The target is a glutaredoxin domain-containing protein from Candidatus Omnitrophica bacterium 4484_70.2: MTNLKKDIYLKLMEEIILFSGEGCPACDEVKKHLKNPSRIKIVDVTKDEDYARLAFENDILAIPTVAIKTSDGIKKCELKFEGNTVKAKCGNKEIIL

The starting binder is a 116-residue nanobody: QVQLQESGGGLVQPGGSLRLSCAASGDIFSVSYLGWYRQSPGKQRELVATILGNRFTIHVYSVKGRFTISRENAKNAWYLQMNSLKPEDTGVYYCHAYSGRDGESWGQGTQVTVSS

A model of the two together, with the target as the first chain:
Amino acid sequence: MTNLKKDIYLKLMEEIILFSGEGCPACDEVKKHLKNPSRIKIVDVTKDEDYARLAFENDILAIPTVAIKTSDGIKKCELKFEGNTVKAKCGNKEIIL
Amino acid sequence: QVQLQESGGGLVQPGGSLRLSCAASGDIFSVSYLGWYRQSPGKQRELVATILGNRFTIHVYSVKGRFTISRENAKNAWYLQMNSLKPEDTGVYYCHAYSGRDGESWGQGTQVTVSS
């Protein structure tokens, strides 16, 4: 497998995670504006200890938070609202959610 | 079901601090999570902070760095230290506990008012 083909394969294995919880209006607002909810793994850190541990171990101490999980770990993204569109800025990359 | 009672609310100036306490009656050593919610006038009740197990704390972004949730197992109690209070923090604060065996428990609420 060439380095280019490996890089494409790793990108296809990216997992977009929304760390969320019940009773969180900011979380609900993000969920309402998702354009691609099937691409996004929505987890409840107020009810799922495994995901709460994952968040805590990666310095994700507030919700809502979007992160990208790859083979290299978890990268926290910045959430942005632009009109009715929610975007995640992950380093230099922007993703429409 | 455990019964929960909040205390420590009151009137405080912007920039001030308050410490809320939640005392639990009954057996809650098996709780899956515990935390604090608040309800401002005209809004729905919202999460402020939670502890899952004994150690995994989560805060909503609007209070991160200003509020600290903590648990005191020996007293069957937990706390919300609120620093750098803002008028937007005004509301009724409820303590909350959840376990898979007992379900959810809510306190009656304590008023926090941040006003000059």
């Amino acid at each position: 497998m060439t380095n280019l083909k490996k890089d494409i394969y790793l990108k296809l294995m990216e997992e977009i995670i929304l760390f969320s919880g019940e009773g969180c209006p900011a979380c609900d607002e993000v969920k309402k504006h998702l354009k691609n909810p099937s691409r996004i793994k929505i987890v409840d850190v107020t009810k799922d200890e495994d995901y709460a541990r994952l968040a805590f171990e990666n310095d994700i101490l507030a919700i809502p938070t979007v992160a990208i999980k790859t083979s290299d770990g978890i990268k926290k993204c910045e959430l942005k609202f632009e009109g009715n569109t929610v975007k995640a800025k992950c380093g230099n990359k922007e993703i429409i959610l | 079901q455990v019964q929960l009672q909040e205390s420590g609310g009151g009137l405080v100036q912007p920039g001030g601090s308050l410490r809320l306490s939640c005392a639990a009656s009954g057996d809650i050593f098996s709780v899956s999570y515990l935390g604090w919610y608040r309800q401002s006038p005209g809004k729905q009740r919202e999460l402020v902070a939670t502890i899952l197990g004994n150690r995994f704390t989560i805060h909503v972004y609007s209070v991160k760095g200003r509020f600290t949730i903590s648990r005191e197992n020996a007293k069957n109690a937990w706390y919300l230290q609120m620093n750098s209070l803002k008028p937007e923090d005004t509301g009724v604060y409820y303590c909350h506990a959840y376990s898979g065996r007992d379900g959810e428990s809510w306190g009656q609420g304590t008023q926090v008012t941040v006003s000059s």

The site on the target includes a loop at V45 to D48, a helix bearing E49, A52, R53 and F56, and another loop at I60 to P64. Numbering runs sequentially along each chain and follows no antibody scheme. All structures and effects come from computation, not experiment. Each mutant is made from the template, the best design so far, and residues belong to the binder unless marked as the target's.

## Mutant 1: I58L

Q: The starting nanobody has no reliably modelled pose, so I58 in CDR2 has no known partners. What does I58L do?

A: It is computed to be neutral and is not kept. The pose remains uncertain, leaving no contacts to interpret.

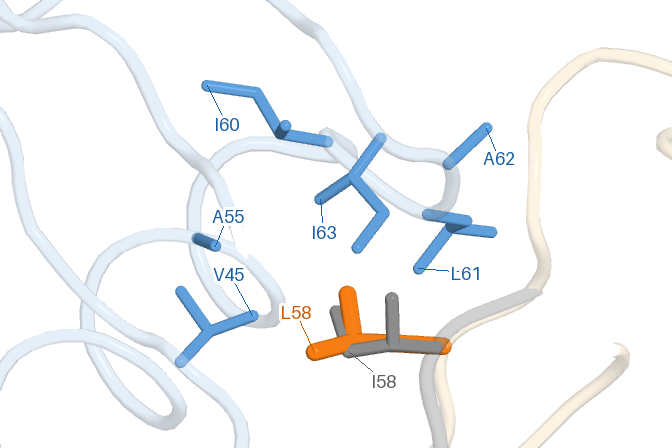
I58L near target V45, A62 and I63, with the old side chain gray, the new one orange and target residues blue. The close-ups each come from a single predicted structure, whose polar contacts are dashed; only those that persist from model to model count as bonds in the text.

## Mutant 2: R55K and F56Y

Q: R55 and F56, also in CDR2, likewise have no defined contacts. How does R55K with F56Y fare?

A: The pair is computed to be strongly favorable and becomes the template. A pose emerges in which Y56 lies against target E49, A52, R53 and F56, while K55 only grazes target F56. Packing on the helix plausibly helps, though neither mutation is tested alone.

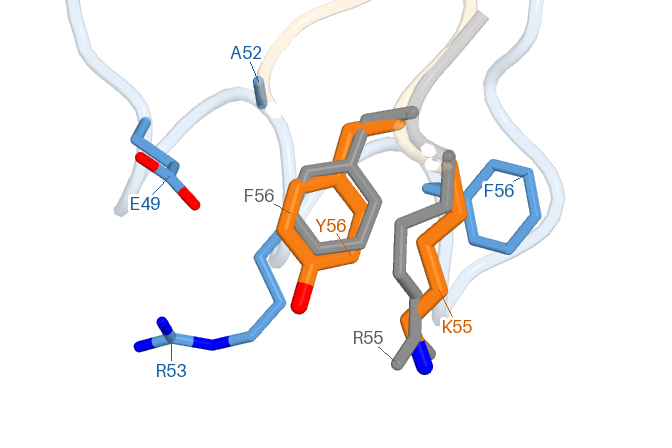
R55K and F56Y beside target E49, A52, R53 and F56.

## Mutant 3: S32L and Y56I

Q: S32 in CDR1 has no lasting contact, and Y56 covers the target helix. What follows from S32L with Y56I?

A: Computed to be favorable, both are carried forward. L32 reaches target E49, and I56 retains target A52, R53 and F56. Y33 gains packing and a backbone hydrogen bond at target V45, and Y61 meets target A62, while T50 and L52 lose contacts with the target loop. The gain cannot be assigned to either mutation.

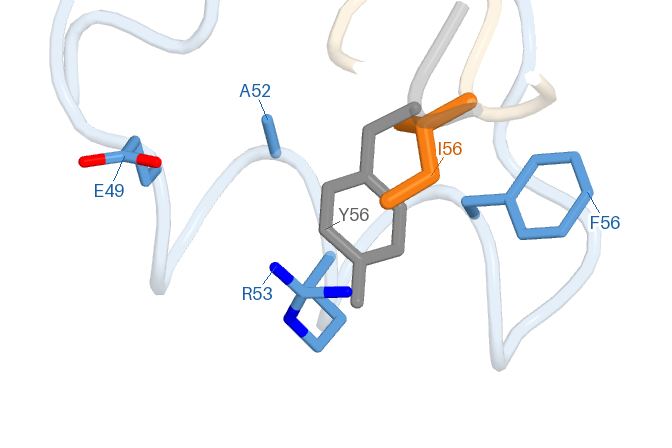
Y56I beside target E49, A52, R53 and F56.

## Mutant 4: Y33H and Y98E

Q: Besides its hydrogen bond, Y33 touches target V45, T46 and K47, and Y98 in CDR3 rests on target K47. What about Y33H with Y98E?

A: This mutant is computed to be unfavorable and is dropped. H33 merely brushes target T46 and K47, E98 finds no stable partner, and L32 and K55 lose their packing. Reduced cover of the target loop may be the cost.

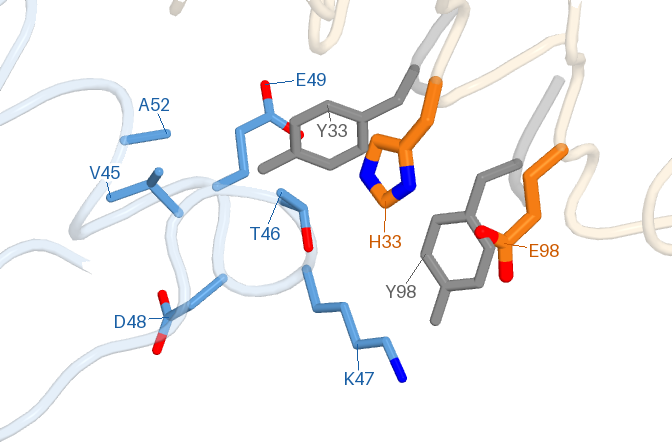
Y33H and Y98E with target V45 to E49.

## Mutant 5: L52E

Q: L52 in CDR2 sits against target E49. What is the effect of L52E?

A: The effect is computed to be strongly unfavorable, so L52 stays. No dependable pose remains, probably because a carboxylate replaces a nonpolar group next to the acidic target E49.

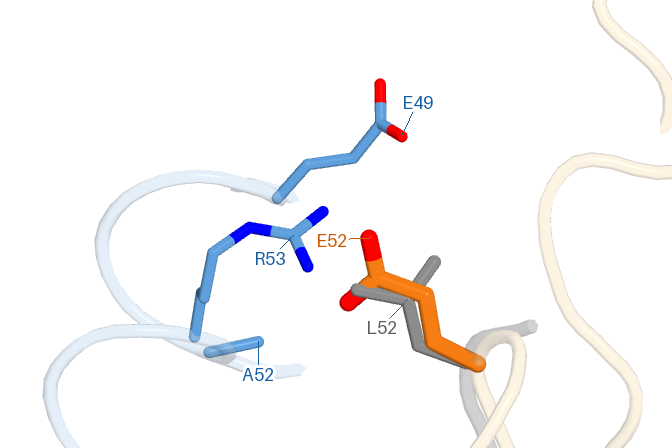
L52E overlaid on the template's pose, near target E49, A52 and R53.

## Mutant 6: I56E and T57D

Q: I56 contacts target A52, R53 and F56, while T57 skims target F56 and L61. How does I56E with T57D compare?

A: The combination is computed to be strongly unfavorable and is discarded. The binder can no longer be placed with confidence. Burying two acids against largely nonpolar partners is a likely penalty, but their shares are unknown.

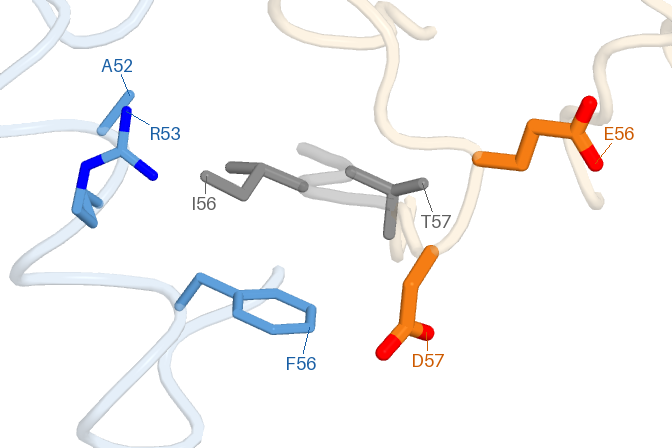
I56E and T57D overlaid on the template's pose, near target A52, R53 and F56.

## Mutant 7: L52Y and K55S

Q: L52 touches target E49, and K55 now leans on target F56. What happens with L52Y and K55S?

A: The template stands, as this pair is computed to be strongly unfavorable. Y52 hydrogen-bonds to the backbone of target V45, T46 and K47, but Y33 loses target V45 and L32 loses target E49. The larger ring may displace its neighbors, although K55S could also contribute.

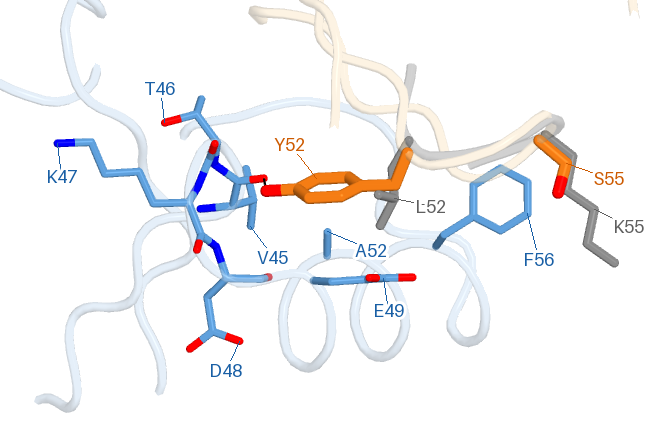
L52Y and K55S with target V45 to E49, A52 and F56.

## Mutant 8: D102T

Q: D102 in CDR3 makes no persistent contact with the target. Does D102T matter?

A: It is computed to make essentially no difference and is not adopted. T102 also stays off the target, which probably explains the result, even though Y33 gains a hydrogen bond to the backbone of target E49.

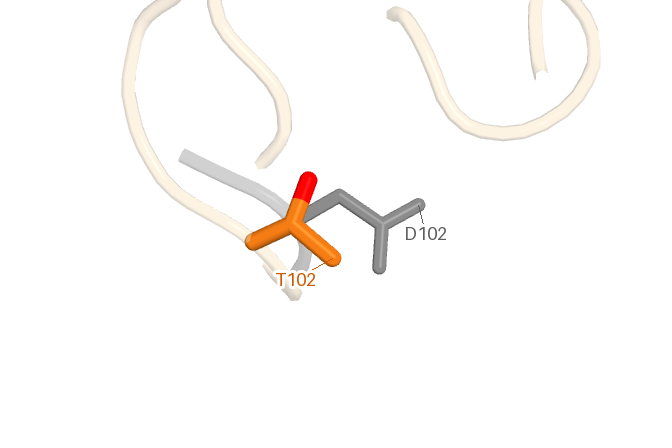
D102T, with no target residue near enough to draw.

## Mutant 9: Y98E

Q: Y98 rests on target K47. What does Y98E do alone?

A: Alone it is computed to be neutral, and the template keeps Y98. E98 holds no stable contact, so the ring's packing seems dispensable. This points to Y33H as the main liability in mutant 4.

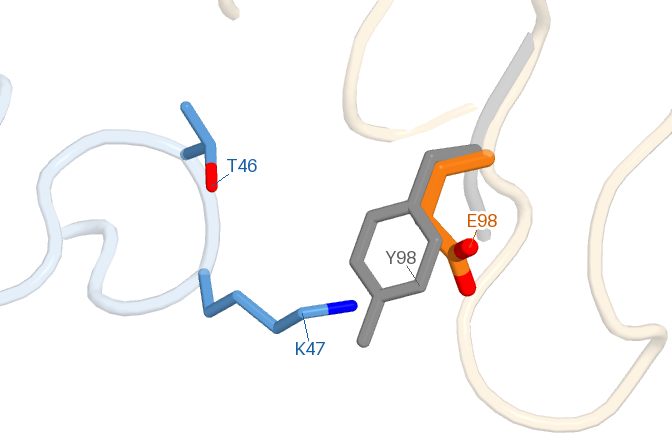
Y98E near target T46 and K47.

## Mutant 10: Y33F

Q: Y33 lies on target V45, T46 and K47 and hydrogen-bonds to the backbone of the first. How does Y33F fare?

A: Removing the hydroxyl is computed to be favorable, giving a new template. F33 spreads over target T46 to E49 and A52. L47 and T50 gain target T46, and I58 gains target A62, while K55 loosens from target F56. Without a hydroxyl to satisfy, the ring may settle into a better fit.

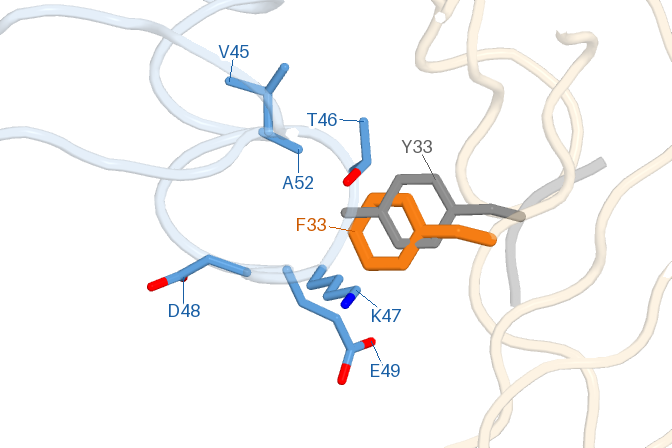
Y33F among target V45 to E49 and A52.

## Mutant 11: I56D

Q: I56 is in contact with target A52, R53 and F56. What comes of I56D?

A: It is computed to be strongly unfavorable, and I56 remains. D56 forms a salt bridge with target R53 and still touches target F56, but both it and I58 lack the former contact with target A52. The ion pair apparently cannot repay the lost nonpolar packing and the cost of stripping water from an acid.

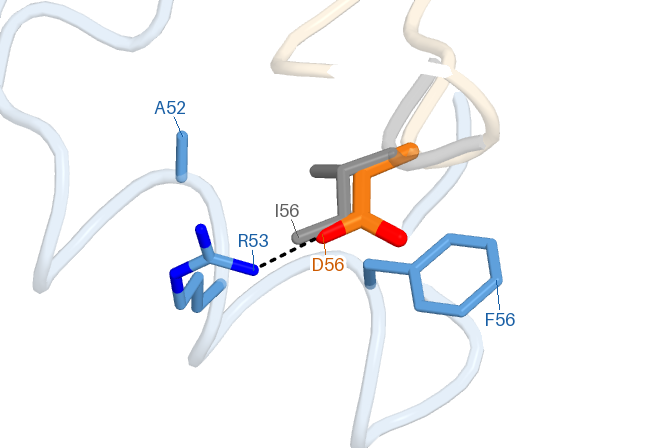
I56D beside target A52, R53 and F56.

## Mutant 12: K55S and I58K

Q: K55 just grazes target F56, while I58 nestles among target V45, A52, A62 and I63. What about K55S with I58K?

A: This mutant is computed to be strongly unfavorable and is set aside. It has no reliable pose. A charge in the nonpolar pocket is the likelier cause, though K55S is not tested separately.

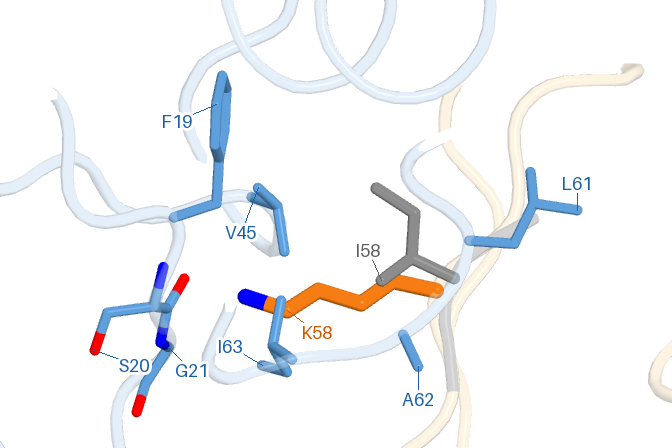
I58K overlaid on the template's pose, near target V45, L61, A62 and I63.

## Mutant 13: L52D and I58Y

Q: L52 meets target E49, and I58 occupies the pocket just described. How do L52D and I58Y do together?

A: Together they are computed to be strongly unfavorable, and neither is kept. With the pose uncertain, repulsion from target E49 and crowding of the pocket are both plausible.

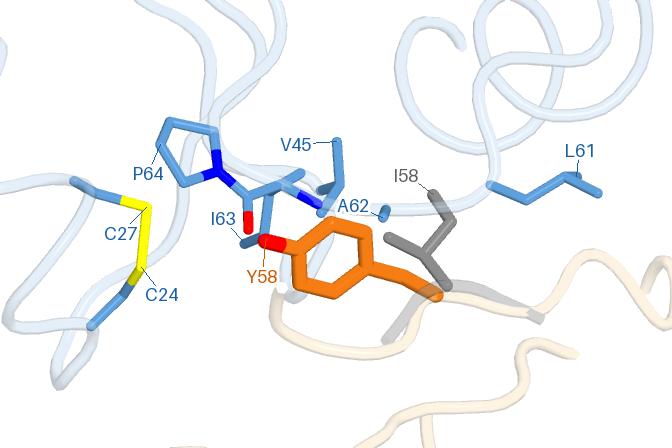
I58Y overlaid on the template's pose, near target C24, V45, A62 and I63.

## Mutant 14: I58H

Q: I58 touches target V45, A52, A62 and I63. What does the single mutation I58H do?

A: Histidine here is computed to be strongly unfavorable, leaving the template unchanged. Again no clear pose forms. A flat, polar ring probably matches these aliphatic partners poorly.

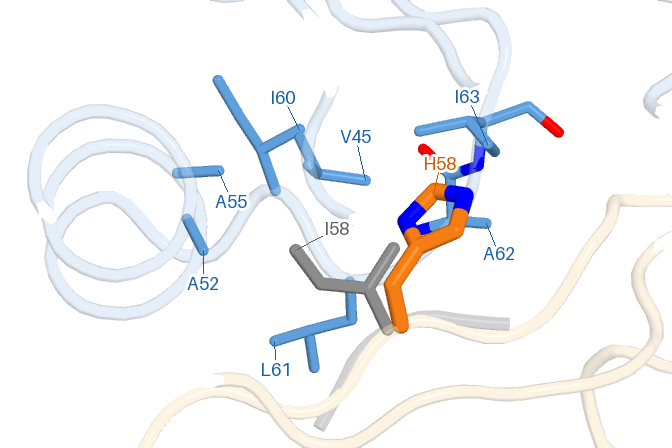
I58H overlaid on the template's pose, near target V45, A52, A62 and I63.

## Mutant 15: L32R

Q: L32 lies against target E49. What is the result of L32R?

A: The mutation is computed to be favorable and enters the template. R32 keeps the packing on target E49 and adds a salt bridge to it. Its long side chain seems to supply a complementary charge without sacrificing contact.

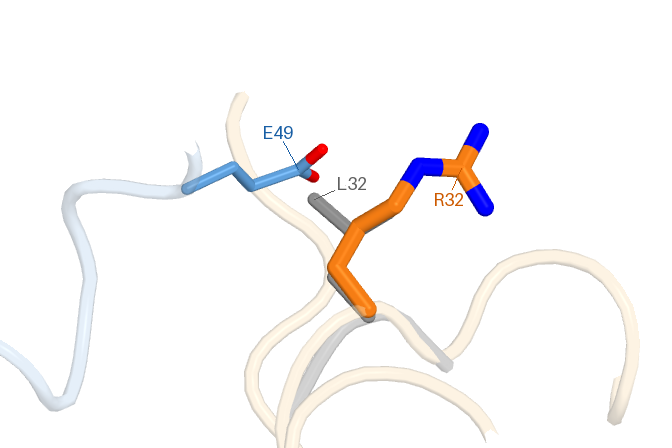
L32R beside target E49.

## Mutant 16: F33M

Q: F33 now spans target V45 to E49 and A52. How does F33M compare?

A: The exchange is computed to be about neutral, so F33 stays. M33 touches target V45, T46, K47 and E49, while I56 loses target A52. A sizeable nonpolar side chain appears to matter more here than aromaticity.

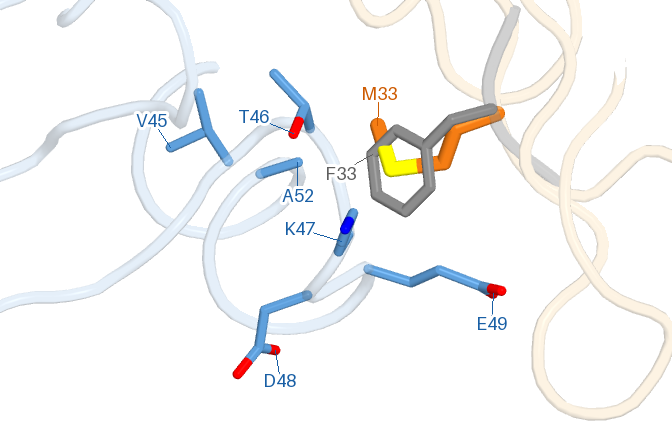
F33M among target V45 to E49 and A52.

## Mutant 17: I58W

Q: I58 still sits between target V45, A52, A62 and I63. What happens with I58W?

A: Computed to be strongly unfavorable, it is dropped. W58 contacts target V45, T46 and L61 instead. H59 gains contacts with target L61 and A62, but F33 loses target V45 and K64 loses target A62. The indole is probably too bulky for the pocket.

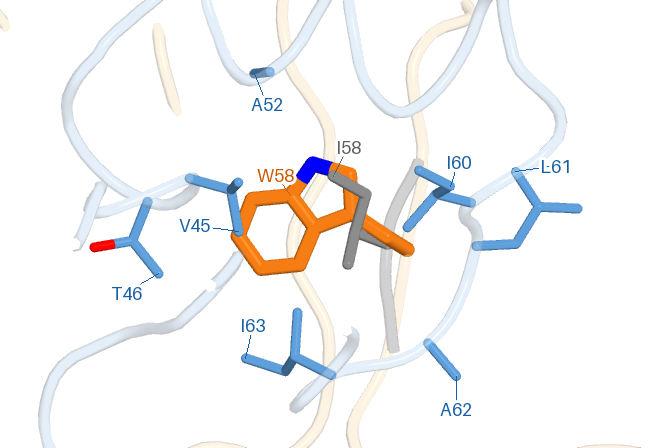
I58W with target V45, T46, A52 and I60 to I63.

## Mutant 18: R32H and I58L

Q: R32 pairs with target E49, and I58 contacts target V45, A52, A62 and I63. What do R32H and I58L bring?

A: The pair is computed to be unfavorable, and the template holds. H32 leaves target E49, L58 misses target A52, and F33 slips off target V45. Either mutation may contribute, and the neutral I58L of mutant 1 says little because that design had no defined pose.

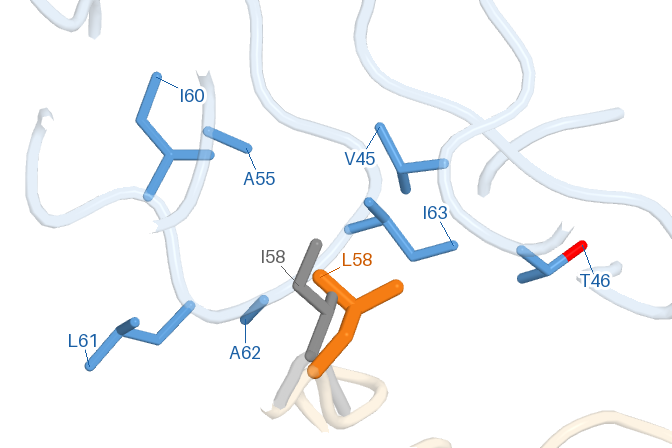
I58L near target V45, A62 and I63.

## The resulting design

The best design is mutant 15, which carries S32R, Y33F, R55K and F56I relative to the start: QVQLQESGGGLVQPGGSLRLSCAASGDIFSVRFLGWYRQSPGKQRELVATILGNKITIHVYSVKGRFTISRENAKNAWYLQMNSLKPEDTGVYYCHAYSGRDGESWGQGTQVTVSS

It is computed to be far more favorable than the starting nanobody, and its interface is predicted with confidence.

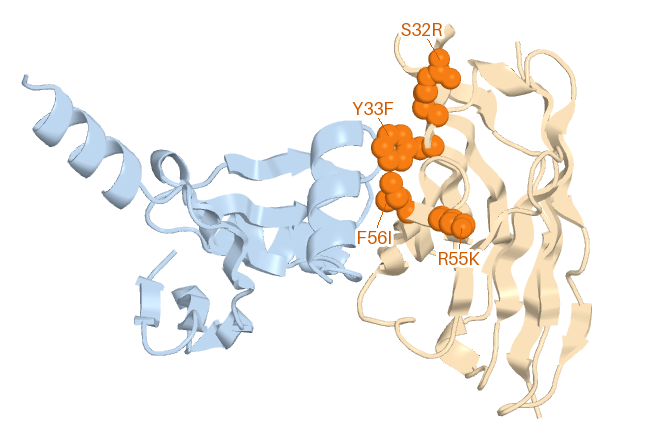
The whole final complex, with the target pale blue, the binder pale orange and side chains that differ from the start as orange spheres.

## What this target wants

The predictions favor a nonpolar core with complementary charge beside it. Position 33 suits phenylalanine or methionine over target V45 to E49. Isoleucine suits position 56 against target A52, R53 and F56, and position 58 among target V45, A52, A62 and I63. Next to target E49, the preferred residues are leucine at 52 and arginine at 32.

Unmutated positions also support the modelled interface. L47 pairs backbone to backbone with target G23, H59 with target L61 and I63, and Y61 with target I63, while E104 forms a salt bridge with target K47. Positions 98 and 102 tolerate the mutations tried.

The predictions disfavor acids at 52 and 56, polar or bulky side chains at 58, and probably histidine at 33. They favor a new salt bridge where the existing packing is preserved, and argue against trading that packing for polar contacts.